The site on this target, a bacterial plasmid pRiA4b Orf3-like domain-containing protein, poses a mixed chemical problem. It is built mostly of loops, in which aromatic rings lie among acidic side chains, so a binder must cover nonpolar surface without leaving carboxylates stranded from water or a partner.

Target sequence: MEKQYLLKVYPAKKSRVAWRKIEICGNDTLTDLCTIILDAFNFDHNHFYEFCMDNRPYSNNAYTIDRDTDYPEINIVIDTMELYEKQKISLHYDFGDDWMFTIDVVKIVSVENYFKPHVIGSKGKVKQY

The binder is a 63-residue minibinder that meets the site with two helices.

Starting sequence: SEAEDLAFLRAAYAPFWAARREIREGGGLGPLTPEQLEAIERFFEVLPEYRRRDKERRARARQ

In silico complex, binder last:
Amino acid sequence: MEKQYLLKVYPAKKSRVAWRKIEICGNDTLTDLCTIILDAFNFDHNHFYEFCMDNRPYSNNAYTIDRDTDYPEINIVIDTMELYEKQKISLHYDFGDDWMFTIDVVKIVSVENYFKPHVIGSKGKVKQY
Amino acid sequence: SEAEDLAFLRAAYAPFWAARREIREGGGLGPLTPEQLEAIERFFEVLPEYRRRDKERRARARQ
Repeated sequence: MEKQYLLKVYPAKKSRVAWRKIEICGNDTLTDLCTIILDAFNFDHNHFYEFCMDNRPYSNNAYTIDRDTDYPEINIVIDTMELYEKQKISLHYDFGDDWMFTIDVVKIVSVENYFKPHVIGSKGKVKQY
Repeated sequence: SEAEDLAFLRAAYAPFWAARREIREGGGLGPLTPEQLEAIERFFEVLPEYRRRDKERRARARQ
């Protein structure tokens, strides 16, 4: 049995303009989550990012991932984060432009089989640059 | 270059990351060690300069 997470993701300042609904299994990593979010908004993958569990950038409770540095958090598996329905977390992407994506945990269900991260709904567009 | 600017930020970010993990694992109570304070202060000195370099580089790339 796998856990499936249904997430609604939107830029924190543009929630009415753009969002994506994403399904991802709990055996995937925070890196996989960042990748599907950035791809869903057509952003590049060239910058630092943190997952902010308290929605505060640079806080002590952030999980930090840098693909060019041996930070052990790059491989944290989503199931170990103890996410819960209605929880909000943030992806802070690009410390120059300070993109903050709010991630609403909409639903957590058990599924029989793994599937790769994918987008199931979308609204609007956002220009990264 | 973008790689040089990121390396500049990364050099300050690594000690900042380590300090935050020590604080988190220690429960966040009590005074910061001198090393933790230095790492935090250094990162927040470097971050604005990284942002300036990043914006300048992007502005040149649009030309």

Every structure and outcome described here is a computed prediction, and none has been measured. Each step makes one edit to the binder and ranks it against the parent, the best design so far.

## Step 1: position 10

The predicted effect of leucine in place of Arg10 is a reduction in binding. On helix 1, the arginine touches target Phe48, forms salt bridges with target Asp66 and Asp68, and hydrogen-bonds to target Thr69. The leucine variant cannot be placed reliably, so its contacts are unknown; a branched aliphatic group may suit this spot poorly. Arg10 stays.

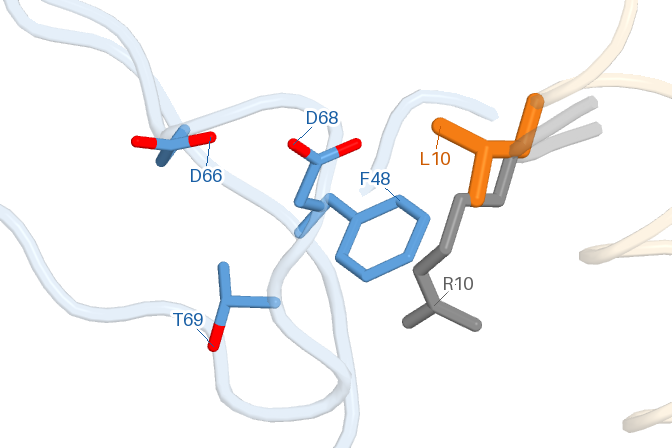
Leucine (orange) in place of Arg10 (gray), with target Phe48, Asp66, Asp68 and Thr69 in blue. These views use one predicted model apiece and draw its polar contacts as dashes; the text follows the consensus of the predictions, so the two can differ.

## Step 2: position 17

For arginine in place of Trp17, the computed verdict is detrimental. The helix 1 indole lies against target Thr64, Tyr71, Pro72 and Glu73, whereas the variant yields no trustworthy complex. Despite the nearby glutamate, this position may prefer an uncharged side chain. The edit is dropped.

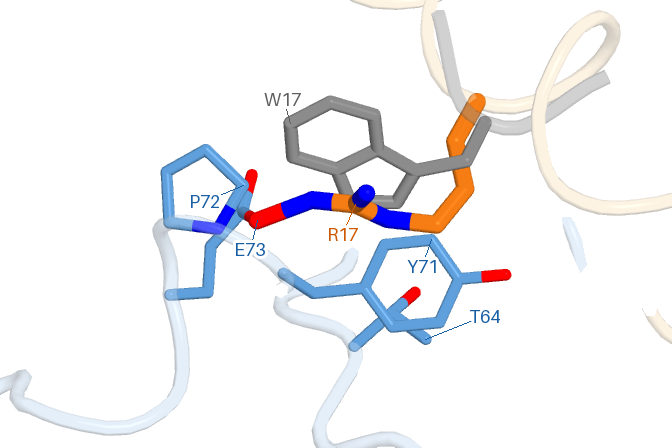
Arginine in place of Trp17, with target Thr64, Tyr71, Pro72 and Glu73.

## Step 3: position 58

With lysine in place of Arg58, modelled binding is far stronger than in the parent. This helix 2 position keeps its salt bridges to target Asp94 and Asp97 and its contact with target Tyr129. It loses a hydrogen bond to target His47 and settles against Asp97.

Elsewhere, binder Leu6 reaches target Phe48, binder Tyr13 and Trp17 leave target Tyr71, and Trp17 also leaves target Pro72. The compact ammonium group may fit the paired carboxylates better than a broad guanidinium. This variant becomes the parent.

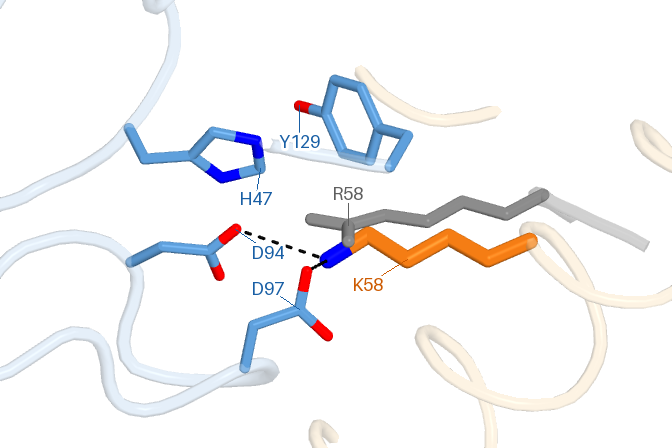
Lysine in place of Arg58, with target His47, Asp94, Asp97 and Tyr129.

## Step 4: position 13

Expected effect on affinity of isoleucine in place of Tyr13: detrimental. Both side chains reach from helix 1 to target Phe48 and Phe95, but only tyrosine hydrogen-bonds to target Glu50 and Thr64. Nonpolar contact alone seems insufficient here, and Tyr13 stays.

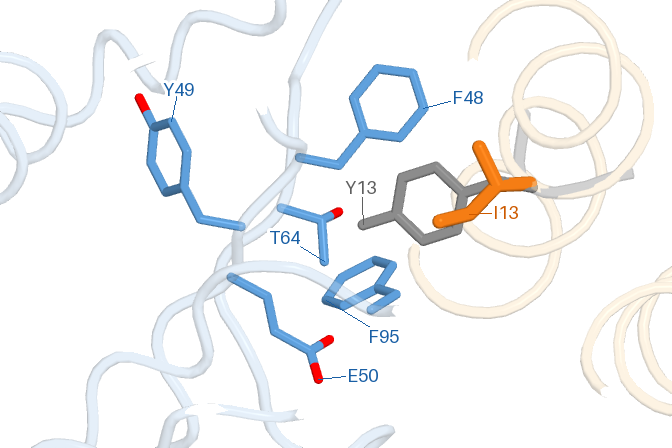
Isoleucine in place of Tyr13, with target Phe48, Glu50, Thr64 and Phe95.

## Step 5: position 51

Lysine in place of Arg51 is entered as a predicted improvement. Either residue, on helix 2, hydrogen-bonds to the backbone of target Phe95 and pairs with target Asp98, so the local contacts do not explain the gain. Neighbouring binder Tyr50 now rests against Phe95, which may contribute. Lys51 is carried forward.

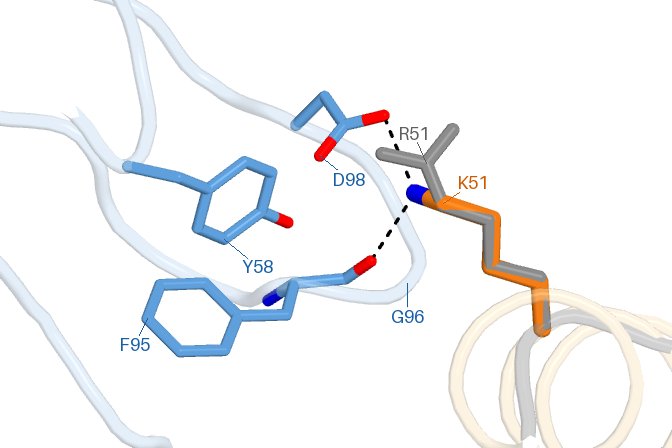
Lysine in place of Arg51, with target Tyr58, Phe95, Gly96 and Asp98.

## Step 6: position 10

Predicted affinity with phenylalanine in place of Arg10: no real departure from the parent. The ring keeps contact with target Phe48 and meets target Arg67, giving up the salt bridge to target Asp66 and the links to target Asp68 and Thr69. Binder Arg24 gains a salt bridge to target Glu73. These changes may offset each other, and a charge at position 10 appears dispensable. The parent is retained.

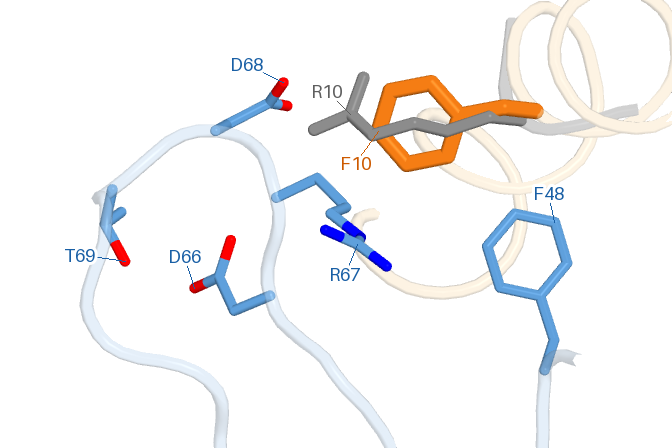
Phenylalanine in place of Arg10, with target Phe48, Asp66, Arg67 and Asp68.

## Step 7: position 51

The modelled effect of asparagine in place of Lys51 is a large reduction in binding. The short, neutral amide only grazes target Phe95 and Gly96, losing both the backbone hydrogen bond and the salt bridge to target Asp98. New contacts from binder Tyr13, Trp17 and Arg24 do not compensate. Reach and positive charge probably matter here, and Lys51 stays.

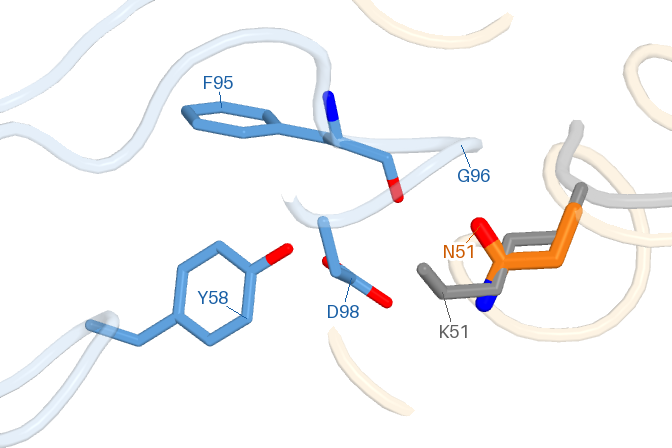
Asparagine in place of Lys51, with target Phe95, Gly96 and Asp98.

## Step 8: position 50

For methionine in place of Tyr50, the computed verdict is strongly detrimental. The helix 2 tyrosine leans on target Phe95, while methionine finds no lasting partner. Binder Leu6 and Leu9 also lose target Phe48 and Phe95, respectively, although binder Arg24 gains target Tyr63. The rigid ring may hold this nonpolar cluster together. The edit is dropped.

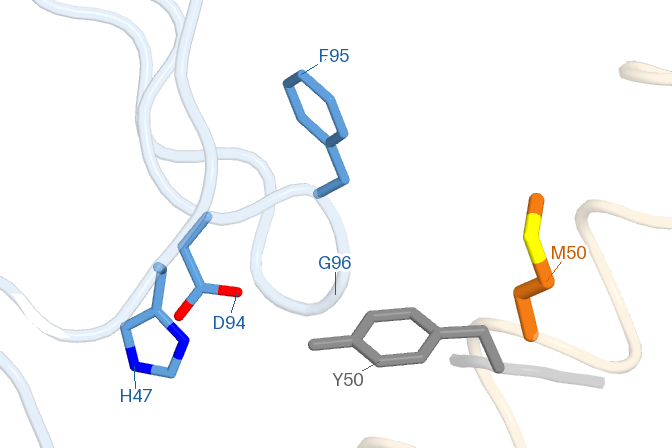
Methionine in place of Tyr50, with target His47, Asp94, Phe95 and Gly96.

## Step 9: position 17

With valine in place of Trp17, predicted binding is stronger than in the parent. Valine keeps the contact with target Thr64 and gives up target Glu73. Binder Arg20 comes against target Ala62 and loses a hydrogen bond to the backbone of target Tyr58. A smaller nonpolar group may let helix 1 seat more comfortably. Val17 joins the parent.

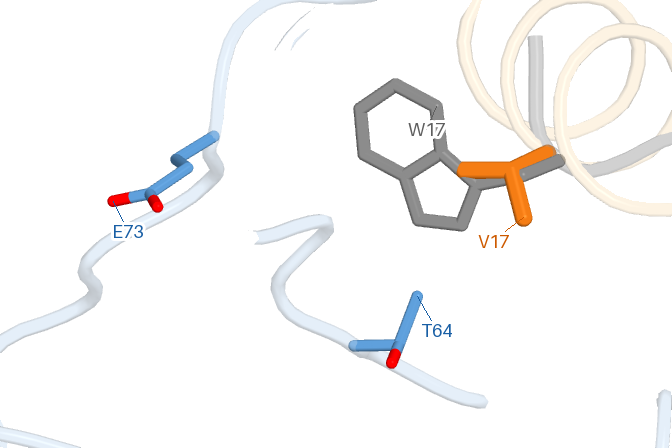
Valine in place of Trp17, with target Thr64 and Glu73.

## Step 10: position 14

Effect on affinity of valine in place of Ala14: none expected. The helix 1 alanine only brushes target Asp66, and valine makes no persistent contact, while binder Ala18 loses target Tyr71. The position seems peripheral, and Ala14 stays.

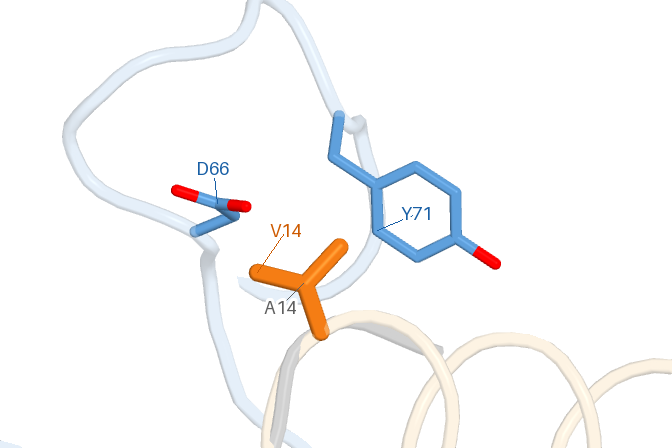
Valine in place of Ala14, with target Asp66 and Tyr71.

## Step 11: position 9

Phenylalanine in place of Leu9 is entered as a predicted impairment. Both residues reach target Phe48 and Phe95 from helix 1, but binder Arg10 now loses its salt bridge to target Asp66, and binder Tyr13 leaves target Thr64. The bulkier ring may displace its neighbours. Leu9 is retained.

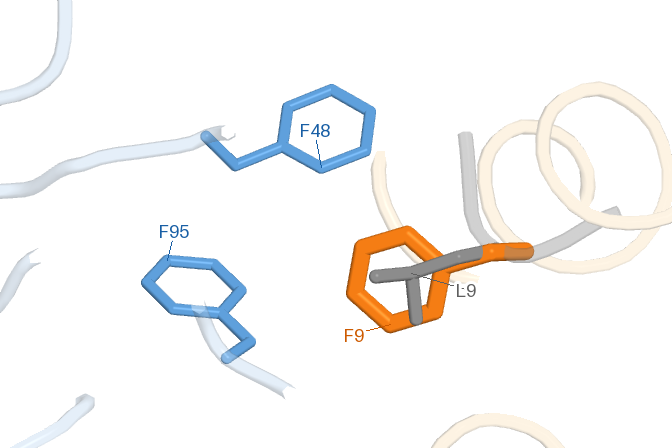
Phenylalanine in place of Leu9, with target Phe48 and Phe95.

## Step 12: position 13

Computed affinity with arginine in place of Tyr13: a decline from the parent. Arginine still touches target Phe48 and Phe95 and hydrogen-bonds to the backbone of target Tyr49, but loses target Glu50 and Thr64. Binder Arg10, Phe16 and Arg20 also shed contacts, while binder Lys51 gains a hydrogen bond to target Tyr58. A flexible cation apparently cannot stand in for the phenol, so the parent is unchanged.

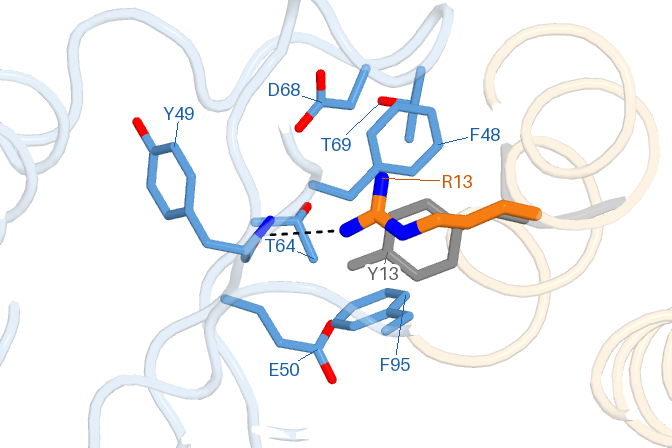
Arginine in place of Tyr13, with target Phe48, Tyr49, Glu50, Thr64 and Phe95.

## Step 13: position 47

The predicted effect of phenylalanine in place of Leu47 is a large reduction in binding. On helix 2, the ring keeps leucine's contact with target Tyr58 and adds target Phe95. However, binder Ala18 leaves target Tyr71, and binder Arg20 loses its hydrogen bond to the backbone of target Ser59 and its packing against target Ala62. Extra bulk may lever helix 1 out of position. Leu47 stays.

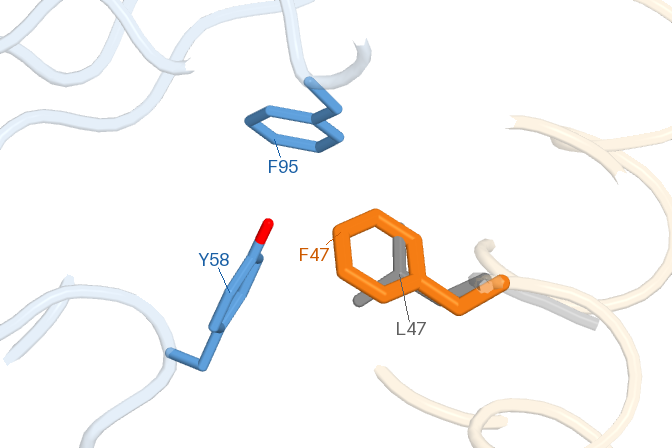
Phenylalanine in place of Leu47, with target Tyr58 and Phe95.

## Step 14: position 13

For serine in place of Tyr13, the modelled verdict is strongly detrimental. Serine reaches only target Phe48, abandoning target Glu50, Thr64 and Phe95, and several contacts elsewhere rearrange. It likely fares worse than isoleucine or arginine because it loses nonpolar coverage as well as the hydrogen bond to Glu50. The edit is dropped.

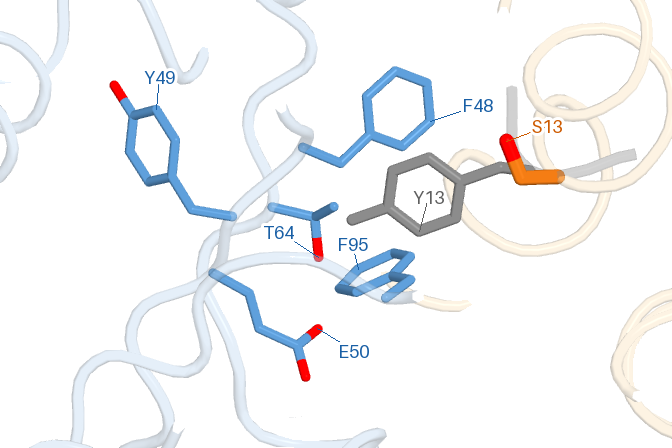
Serine in place of Tyr13, with target Phe48, Glu50, Thr64 and Phe95.

## Step 15: position 43

With valine in place of Phe43, computed binding is far weaker than in the parent. The helix 2 ring lies against target Tyr58, which valine no longer holds. Binder Tyr13 also loses target Glu50, though binder Arg10, Val17 and Arg21 gain contacts. Enclosing Tyr58 may help align the wider interface. Phe43 is retained.

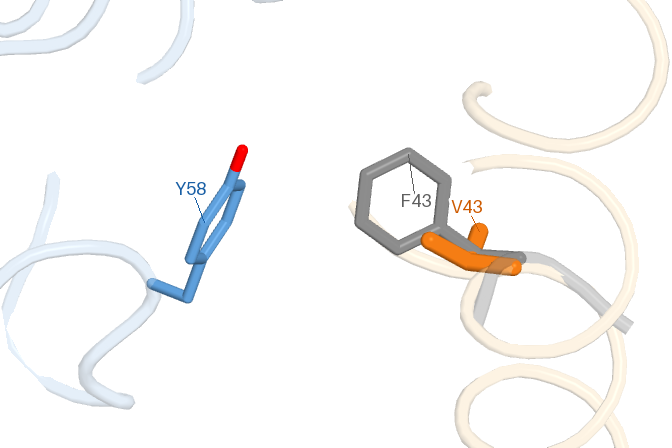
Valine in place of Phe43, with target Tyr58.

## Step 16: position 2

Effect on affinity of arginine in place of Glu2: none expected. At the start of helix 1, glutamate skims target Asn46 and His47, and arginine rests against Asn46. Neither forms a salt bridge with the target, which may be why the charge reversal matters little. Glu2 stays.

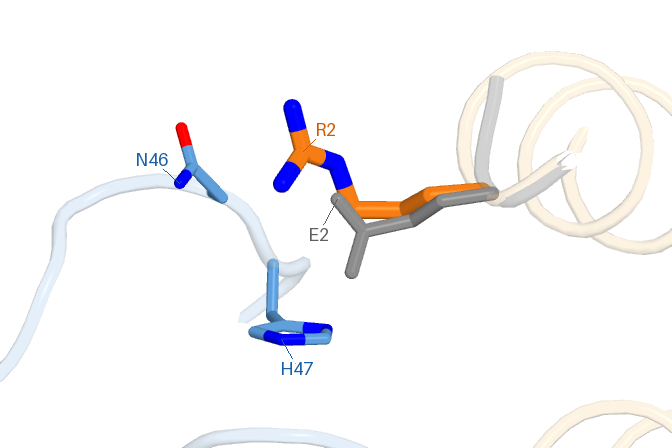
Arginine in place of Glu2, with target Asn46 and His47.

## Step 17: position 50

Lysine in place of Tyr50 is entered as a severe predicted impairment. The ring that met target Phe95 is gone, and no dependable arrangement of the complex emerges. Together with the methionine result, this suggests that a flexible chain cannot replace the aromatic surface. The parent is unchanged.

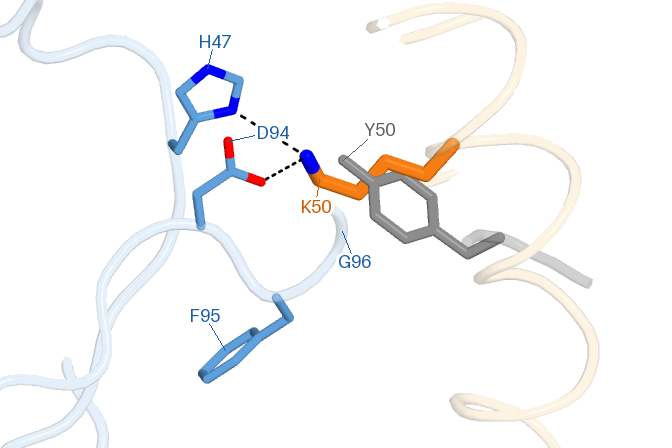
Lysine in place of Tyr50, with target His47, Asp94, Phe95 and Gly96.

## Step 18: position 10

Predicted affinity with lysine in place of Arg10: about level with the parent. Lysine keeps the contact with target Phe48 and the salt bridge to target Asp68, but loses the bridge to target Asp66, and binder Ala18 leaves target Tyr71. As with phenylalanine, the Asp66 pairing appears expendable. Arg10 stays.

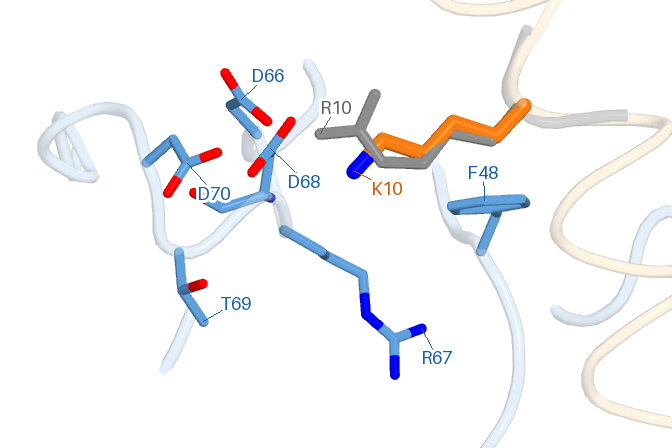
Lysine in place of Arg10, with target Phe48, Asp66 and Asp68.

## The best design and what the target favors

The best design of the series carries lysine in place of Arg58, lysine in place of Arg51 and valine in place of Trp17. It is predicted to bind far better than the start, and its interface is modelled with confidence.

Final sequence: SEAEDLAFLRAAYAPFVAARREIREGGGLGPLTPEQLEAIERFFEVLPEYKRRDKERKARARQ

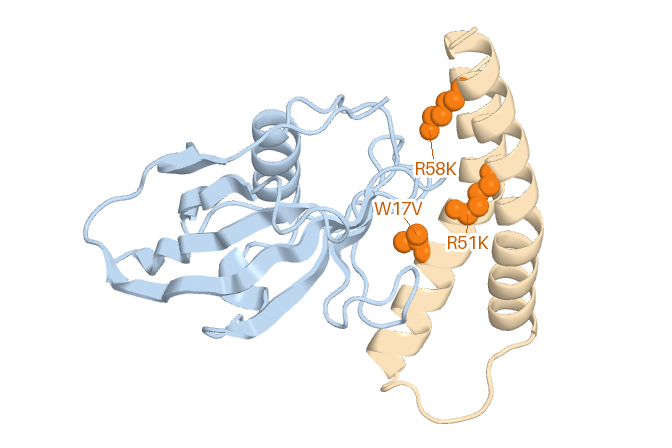
The final complex, with the target pale blue, the binder pale orange, and binder Val17, Lys51 and Lys58 as orange spheres.

The predictions favor a closely fitted cover over the target's aromatic rings. Binder Tyr13 spans target Phe48 and Phe95 while hydrogen-bonding to target Glu50, binder Tyr50 supplies a ring against Phe95, and binder Phe43 supplies one against target Tyr58. Around them, moderate size is preferred, with leucine at binder positions 9 and 47 and valine at 17.

For the target's acidic loop of Asp94, Asp97 and Asp98, they favor lysine over arginine at binder positions 51 and 58. Binder position 10 accepts arginine, lysine or phenylalanine, although leucine fares worse in the starting design, and positions 2 and 14 tolerate the edits tried. Binder Arg20 and Arg24 hydrogen-bond to the target's loop backbone but remain untested.

The edits to avoid, on these predictions, are those that remove the rings at binder positions 13, 43 or 50, put a short neutral side chain at 51 or arginine at 17, or enlarge the leucines at 9 and 47 to phenylalanine.